The target is acylphosphatase from Rhodohalobacter: MKFKEMKLLISGRVQGVGFRHFTRTNAGELGLKGWVRNLNNGDVEALLQGPENKLSEMIEKLKNGPLPARVDQIEVVSESDNPDDIGDNFKVVR

The starting antibody Fv, with heavy (HC) and light (LC) chains each numbered sequentially, is: VH: EVQLQQSGAELVRPGASVKLSCKASGYTFIDNRMHWVKQTPVHGLEWIGAIFLEQGIIVYNQKFKGKATLTADISSTTAYMELRSLTSEDSAVYFCISDRLSTRIDYWGQGTTLTVSS VL: DIVMTQSPSSLAVSAGEKVTLSCKSSQSSLIWKFLKENLAWYQQKPGLSPTLLIYWASKRASGVPDRFTGSGSGTDFTLTITSVQAEDLAVYYCKQYNYPSTFGGGTKLEIK

Modelled complex:
């Protein structure tokens, strides 16, 4: 499987509903690297690195989100087959 | 109410550079993306690229990499596009467009006519 | 890049007629196809900037008359104008929002 990076924007009722914690927990279980943060405009931004099949699994989880959330749209802003090394964990950032 | 006011028409010579501006008002500037679009009779509307203002990410159409450079000044709520090494192929009307993911509603500037003539 | 192909390139119809414009994409809406299609339709009247008619493939923008209807999914999208009026003289463009974003070549609508 190809190791890739994807940067996502996620819109809907996605702030104040445990979405970043949901993202960190599920990304960690899938062995993905990266980070997630809230944007001032109400969207969530996530950077995901890992095997392509695990990235696809993660995106399916994000479409559902945690129970209080409503995910209206996901947008892939960028993809890379040659991602920079960002360490081994997935974290919530500011 | 949202307004995008673009700079005036430009007449320039081949080989020169030009910097077009798009002044935004009526919304929180960093919340949106700013796109640029080229219009010619032959090709219609062509998307040049966008700047994601909060994140500082710039995405270009491959056709315009090396031709266009997108920048913005947050404090003046103004976006810019510089076009370099101008040729007659660059003669067009250029639009700026502001949007955000959550609504998909966009706002267009009035357009700037660029004429490249020797 | 996703290529957007519009047809016909132009047409002329009488007022009151129904018009159907086609927009086809070279790829379906990626592996990230979610609940809403990333496709819009624009109307550009002579001498003016384009204006948004339809977003998310079928959602009418504010102030757009009911005679404009967007439909379709995947790779095949349609703009239908029922009972065309004189003010509908314009070029109509489709656009997909994935990056890099791309427009169709446009359809010029003339009223006889």
């Amino acid at each position: 499987m190809k190791f890739k990076e994807m940067k996502l924007l996620i819109s809907g009722r996605v702030q104040g509903v445990g979405f970043r914690h949901f993202t960190r927990t599920n990304a960690g279980e899938l062995g993905l690297k990266g980070w997630v943060r809230n944007l001032n405009n109400g969207d969530v931004e996530a950077l995901l690195q890992g095997p392509e099949n695990k990235l696809s699994e993660m995106i399916e989880k994000l479409k559902n989100g945690p129970l209080p959330a409503r995910v209206d749209q996901i947008e892939v802003v960028s993809e890379s087959d040659n991602p920079d090394d960002i360490g081994d964990n997935f974290k919530v950032v500011r | 109410e949202v307004q995008l006011q673009q700079s005036g028409a430009e007449l320039v010579r081949p080989g020169a550079s030009v910097k077009l501006s798009c002044k935004a008002s009526g919304y929180t500037f960093i919340d949106n993306r700013m796109h640029w679009v080229k219009q010619t009779p032959v090709h219609g509307l062509e998307w040049i690229g966008a700047i994601f203002l909060e994140q500082g990410i710039i995405v270009y159409n491959q056709k315009f990499k090396g031709k266009a450079t997108l920048t913005a000044d947050i404090s003046s709520t103004t976006a810019y596009m510089e076009l370099r090494s101008l040729t007659s192929e660059d003669s067009a009307v250029y639009f700026c467009i502001s949007d955000r993911l959550s609504t998909r509603i966009d706002y267009w500037g009035q357009g700037t006519t660029l004429t490249v003539s020797s | 890049d996703i290529v957007m192909t519009q047809s016909p390139s132009s047409l002329a119809v009488s007022a009151g007629e129904k018009v159907t414009l086609s927009c086809k994409s070279s790829q379906s809406s990626l592996i990230w196809k979610f609940l809403k299609e990333n496709l819009a339709w624009y109307q550009q009247k002579p001498g003016l900037s384009p204006t948004l008619l339809i977003y998310w493939a079928s959602k009418r923008a504010s102030g757009v008359p009911d005679r404009f209807t967007g439909s379709g999914s995947g790779t095949d999208f349609t703009l239908t104008i029922t009972s065309v009026q004189a003010e509908d003289l314009a070029v109509y463009y489709c656009k997909q929002y994935n990056y890099p974003s791309t427009f169709g070549g446009g359809t010029k609508l003339e009223i006889k």

All structures and binding changes come from computational predictions for each variant, and none is measured.

Step 1, HC R33->G, is predicted to weaken binding greatly. In the starting design, which remains the template, this CDR-H1 arginine forms a salt bridge with target E75. Glycine offers neither charge nor reach, and the variant has no reliable binding pose, suggesting that the bridge anchors the complex.

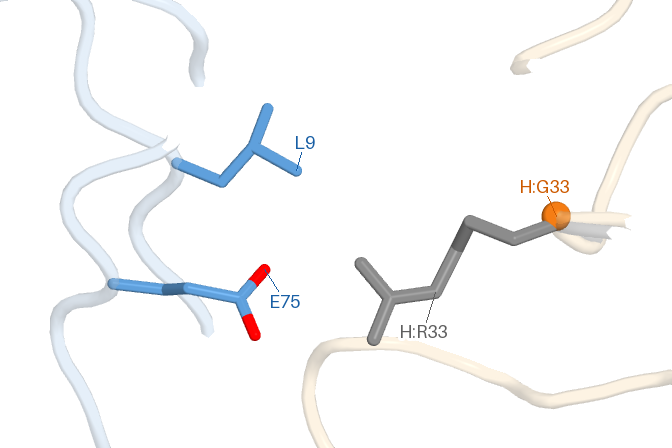
HC R33->G is overlaid on the template pose near target L9 and E75, with the old side chain gray, the new one orange and target residues blue. In every panel, a dashed line is a polar contact in that particular model; the description keeps to bonds found in a majority of the models.

Step 2, HC R33->Y + HC Q55->Y + HC L101->Y + LC I31->H, gives a much poorer predicted binder with no dependable pose. It removes the same bridge and alters packing at HC Q55 (on target L39), HC L101 (on the strands around target L9 and Q73) and LC I31 (on target M6). The lost charge may be explanation enough.

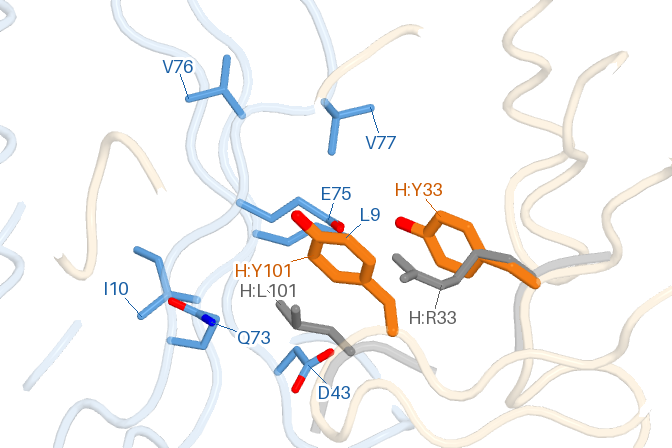
HC L101->Y + HC R33->Y are overlaid on the template pose near target L9, Q73 and E75.

In step 3, HC R33->K + HC E54->S + LC F34->Y + LC Y97->V, predicted affinity decreases sharply, and no clear pose emerges. Lysine keeps the charge but may not reproduce arginine's geometry at target E75. Disturbing HC E54, which hydrogen-bonds to the target N40 backbone, or LC F34, which lies against target K63, could also contribute.

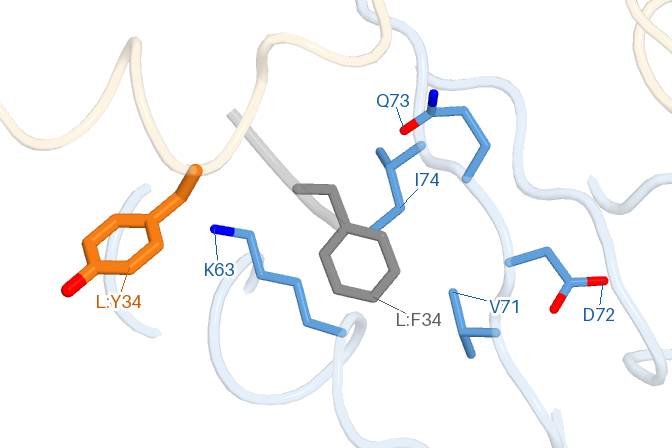
LC F34->Y is overlaid on the template pose near target K63 and D72.

Step 4, HC R104->N, is predicted to be strongly deleterious. This CDR-H3 arginine also forms a salt bridge with target E75, and with the shorter, neutral asparagine the antibody cannot be placed reliably. The starting interface apparently needs both arginines.

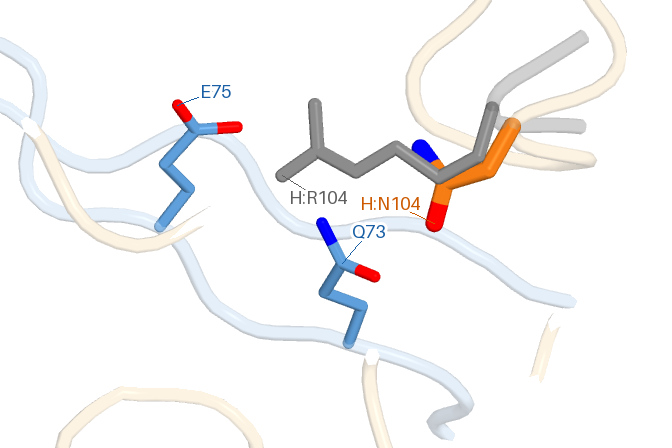
HC R104->N is shown with target Q73 and E75.

Step 5, LC F34->V + LC Y97->H + LC Y99->N, yields a far poorer predicted binder. In the template, LC F34 rests on target K63, LC Y97 grazes target E75, and LC Y99 covers target E75 and V77. Shrinking these aromatics together may remove too much packing surface, and the pose becomes uncertain.

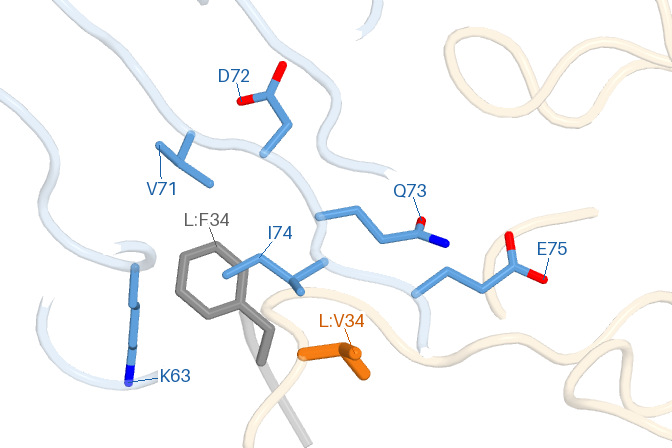
LC F34->V is shown with target K63, D72 and Q73.

Step 6, LC F34->L, is predicted to strengthen binding. Where phenylalanine leans on target K63, this CDR-L1 leucine packs against S56 and I59 of the target helix, while its backbone hydrogen-bonds to K63. LC Y97 and LC Y99 also gain packing on target E75 and V76, respectively. A flexible aliphatic side chain seems to fit the helix better than a flat ring. This variant becomes the template.

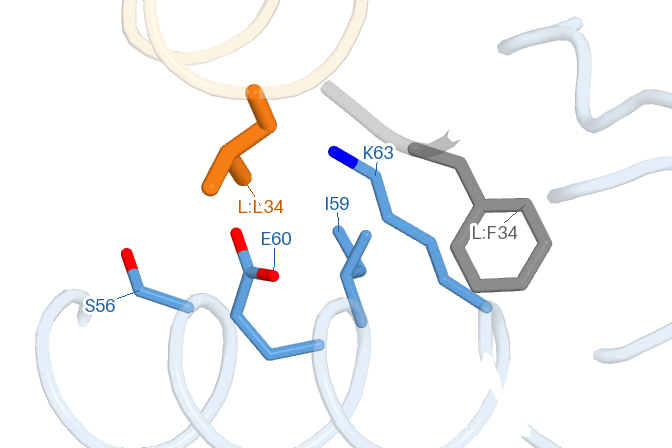
LC F34->L is shown with target S56, I59 and K63, with the old binder overlaid on the new pose.

With step 7, HC D31->H + HC E54->L + LC L34->Q + LC E37->Y, predicted affinity decreases. The antibody adopts a different pose. The hydrogen bonds from HC D31 and HC E54 to the target's N40–N41 loop disappear, and HC L54 meets target E52 instead. The other new residues make no lasting contact, so the helix packing at LC 34 is lost too.

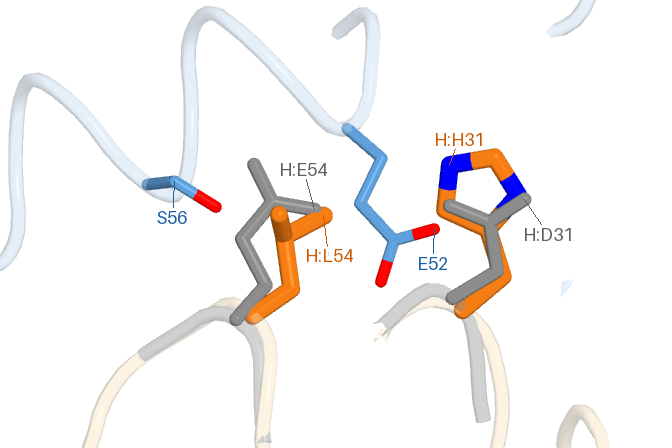
HC E54->L + HC D31->H are shown with target E52 and S56, with the old binder overlaid on the new pose.

Step 8, HC R33->S + HC I57->T + LC L30->D + LC L35->I, is predicted to weaken binding severely, leaving no trustworthy pose. Losing the bridge to target E75 is again a likely cause. The mutations also alter residues that pack against target K7 (HC I57) and I74 (LC L35), and introduce an acid near target E52.

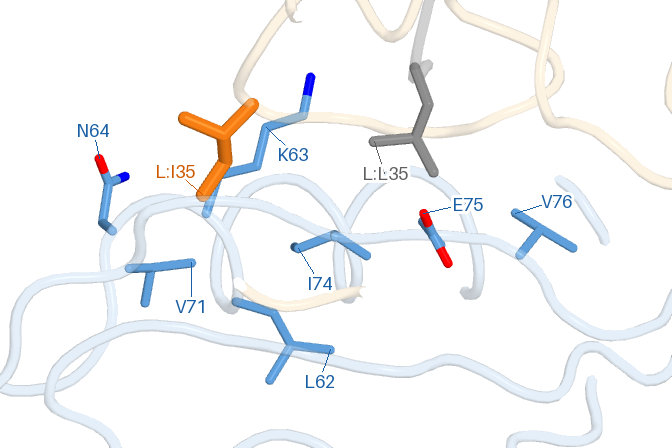
LC L35->I is overlaid on the template pose near target K63 and I74.

Step 9, LC E37->K + LC Y97->S + LC P100->G, produces a better predicted binder. LC E37 only brushes target K63, whereas lysine hydrogen-bonds to the target D72 backbone. In CDR-L3, serine replaces tyrosine's packing on target E75 with a hydrogen bond, and glycine lightly touches target V76 and V77, perhaps by relaxing the loop. LC Y99 trades target V77 for E79, LC I31 gains target S56, and LC W56 loses packing on target Q73. No mutation can be credited alone, and all three enter the template.

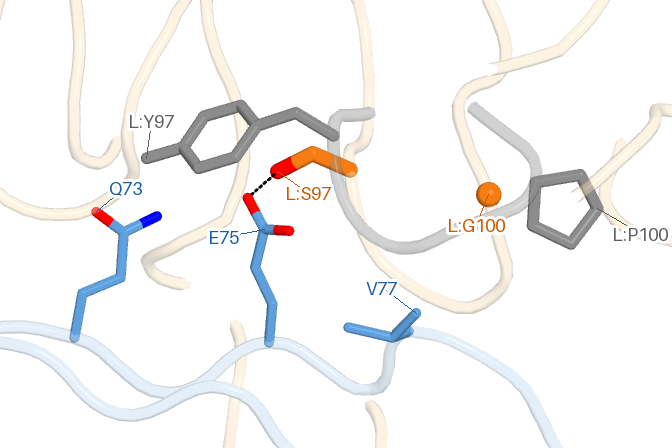
LC Y97->S + LC P100->G are shown with target Q73, E75 and V77.

In step 10, HC L101->F + LC I31->F + LC G100->I, predicted affinity falls steeply. HC L101 nestles among target L9, I10, S11, Q73 and E75, and LC I31 against target M6, S56 and I59. Every replacement is bulkier, so crowding is plausible, although there is no reliable pose to show it.

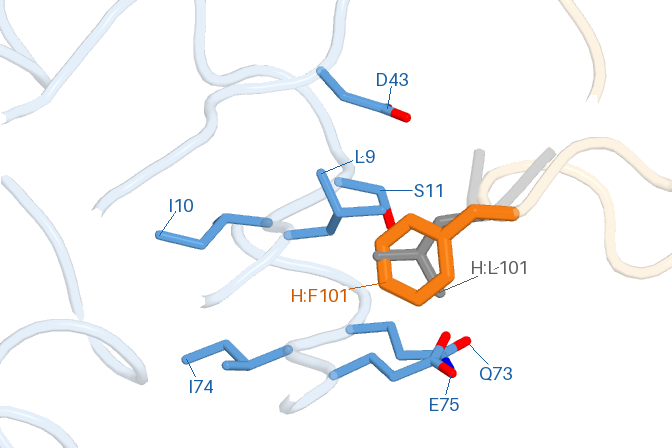
HC L101->F is shown with target L9, S11, Q73 and E75.

Step 11, HC F52->Y + HC I57->Q + LC S29->H + LC Y99->F, is predicted to be beneficial. HC Q57 keeps isoleucine's packing on target K7 and adds hydrogen bonds to target K7 and S78. LC H29 hydrogen-bonds to target E52, where serine has no stable contact. The aromatic swaps preserve their contacts, HC 52 with target L9 and V77, and LC 99 with target V76 and E79. The new polar bonds may explain the gain, though none is tested alone. All four mutations join the template.

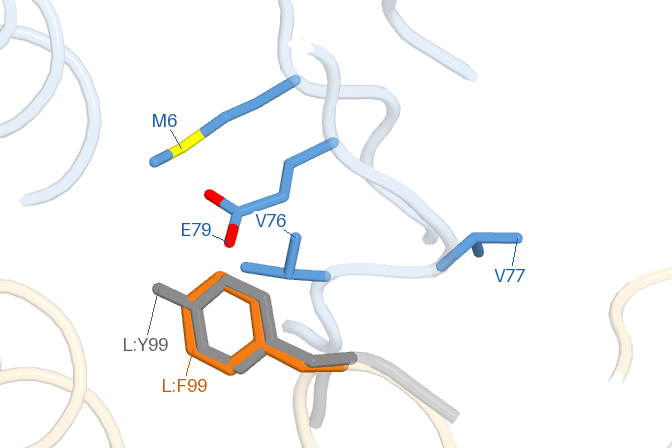
LC Y99->F is shown with target V76, V77 and E79.

Step 12, HC S102->N, is predicted to be about neutral. Serine skims target S11, N41 and D43, and asparagine only S11, suggesting a peripheral position. LC F99 loses its packing on target E79 at little apparent cost. The template is kept.

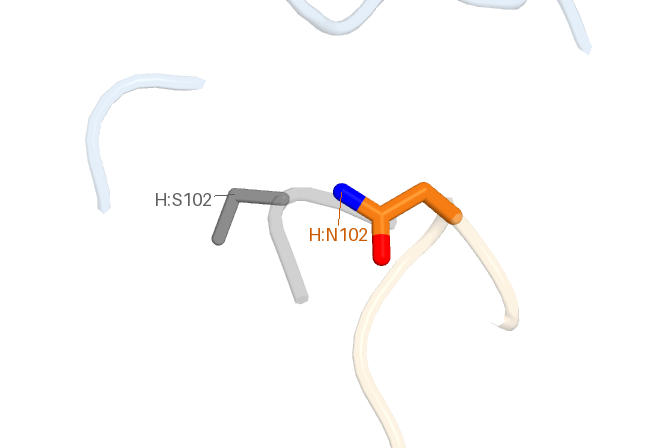
HC S102->N is shown with the old binder overlaid on the new pose and no target residue close enough to draw.

Step 13, HC V59->S + LC I31->D + LC L34->R, gives a much poorer predicted binder whose pose is unresolved. HC V59 scarcely reaches target V77, but LC I31 and LC L34 both press on target S56 and I59. Placing charges on this partly hydrophobic patch probably carries a desolvation cost.

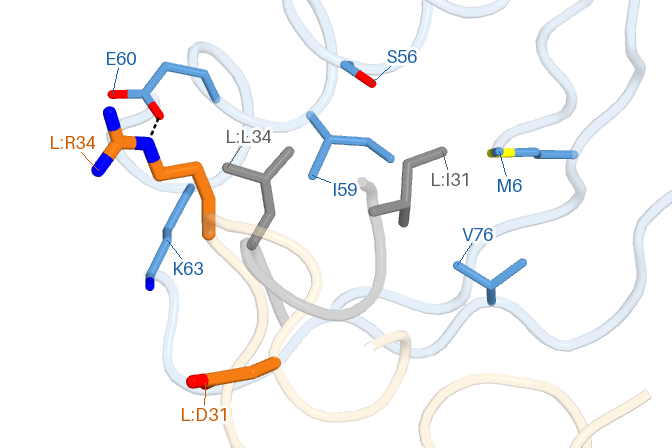
LC L34->R + LC I31->D are shown with target M6, S56, I59 and K63.

Step 14, LC L30->Q, leaves predicted affinity essentially unchanged. Leucine's packing on target S56 fades to a light touch with glutamine, and LC F99 again loses target E79. Neither contact appears essential, and the template retains leucine.

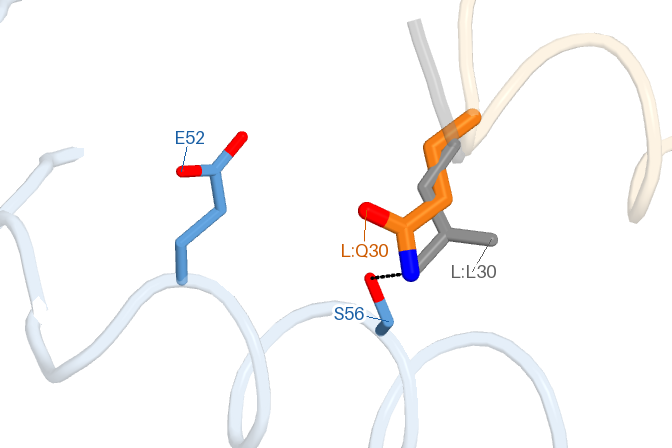
LC L30->Q is shown with target E52 and S56.

Step 15, HC R33->H + HC R100->Y + HC L101->S, is predicted to be highly deleterious. The mutations respectively remove the bridge to target E75, packing on target N41 and packing across the target strands, with no stable contacts in return. The pose shifts, separating HC Q57 from target K7 and LC L30 from target S56. The central contacts seem to hold the outer ones in place.

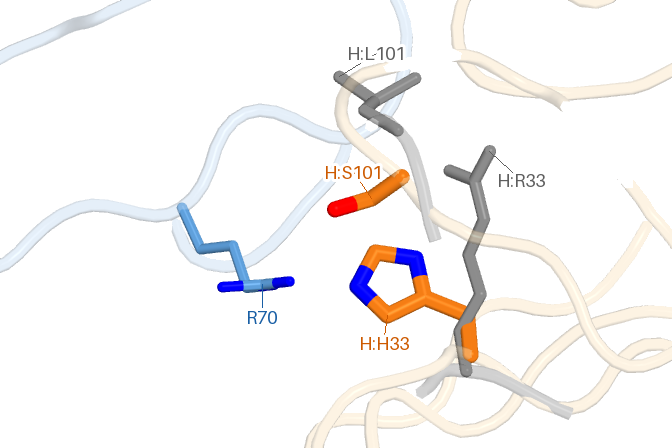
HC L101->S + HC R33->H are shown with target R70, with the old binder overlaid on the new pose.

The best design combines steps 6, 9 and 11 and is a far better predicted binder than the start: VH: EVQLQQSGAELVRPGASVKLSCKASGYTFIDNRMHWVKQTPVHGLEWIGAIYLEQGQIVYNQKFKGKATLTADISSTTAYMELRSLTSEDSAVYFCISDRLSTRIDYWGQGTTLTVSS VL: DIVMTQSPSSLAVSAGEKVTLSCKSSQSHLIWKLLKKNLAWYQQKPGLSPTLLIYWASKRASGVPDRFTGSGSGTDFTLTITSVQAEDLAVYYCKQSNFGSTFGGGTKLEIK

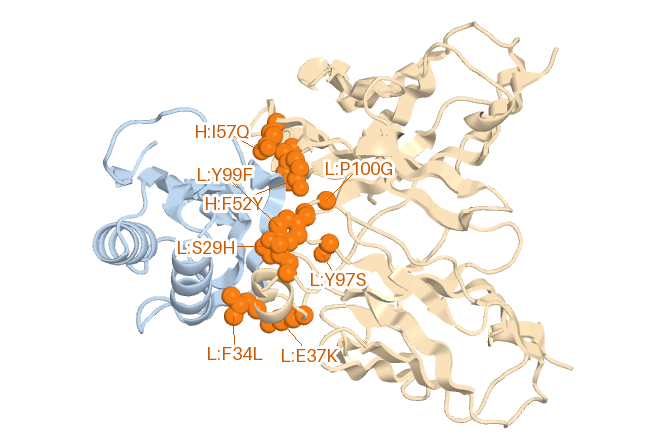
The whole final complex shows the target in pale blue, the binder in pale orange and side chains that differ from the start as orange spheres.

Against this target, the predictions favor arginine at HC 33 to pair with target E75. Arginine at HC 104 is also worth keeping, although its bridge is not evident in the final complex. The target strands suit leucine at HC 101 and aromatics at HC 52 and LC 99, while the helix around target I59 suits medium-sized aliphatic residues at LC 31 and LC 34. Hydrogen-bonding side chains at HC 57, LC 29, LC 37 and LC 97 are favored too, on the evidence of combined mutations. HC 102 and LC 30 each tolerate an amide. The predictions argue against replacing either arginine and, less conclusively, against extra bulk at HC 101 or LC 31, charges at LC 31 or LC 34, and loss of the hydrogen bonds to the target's N40–N41 loop.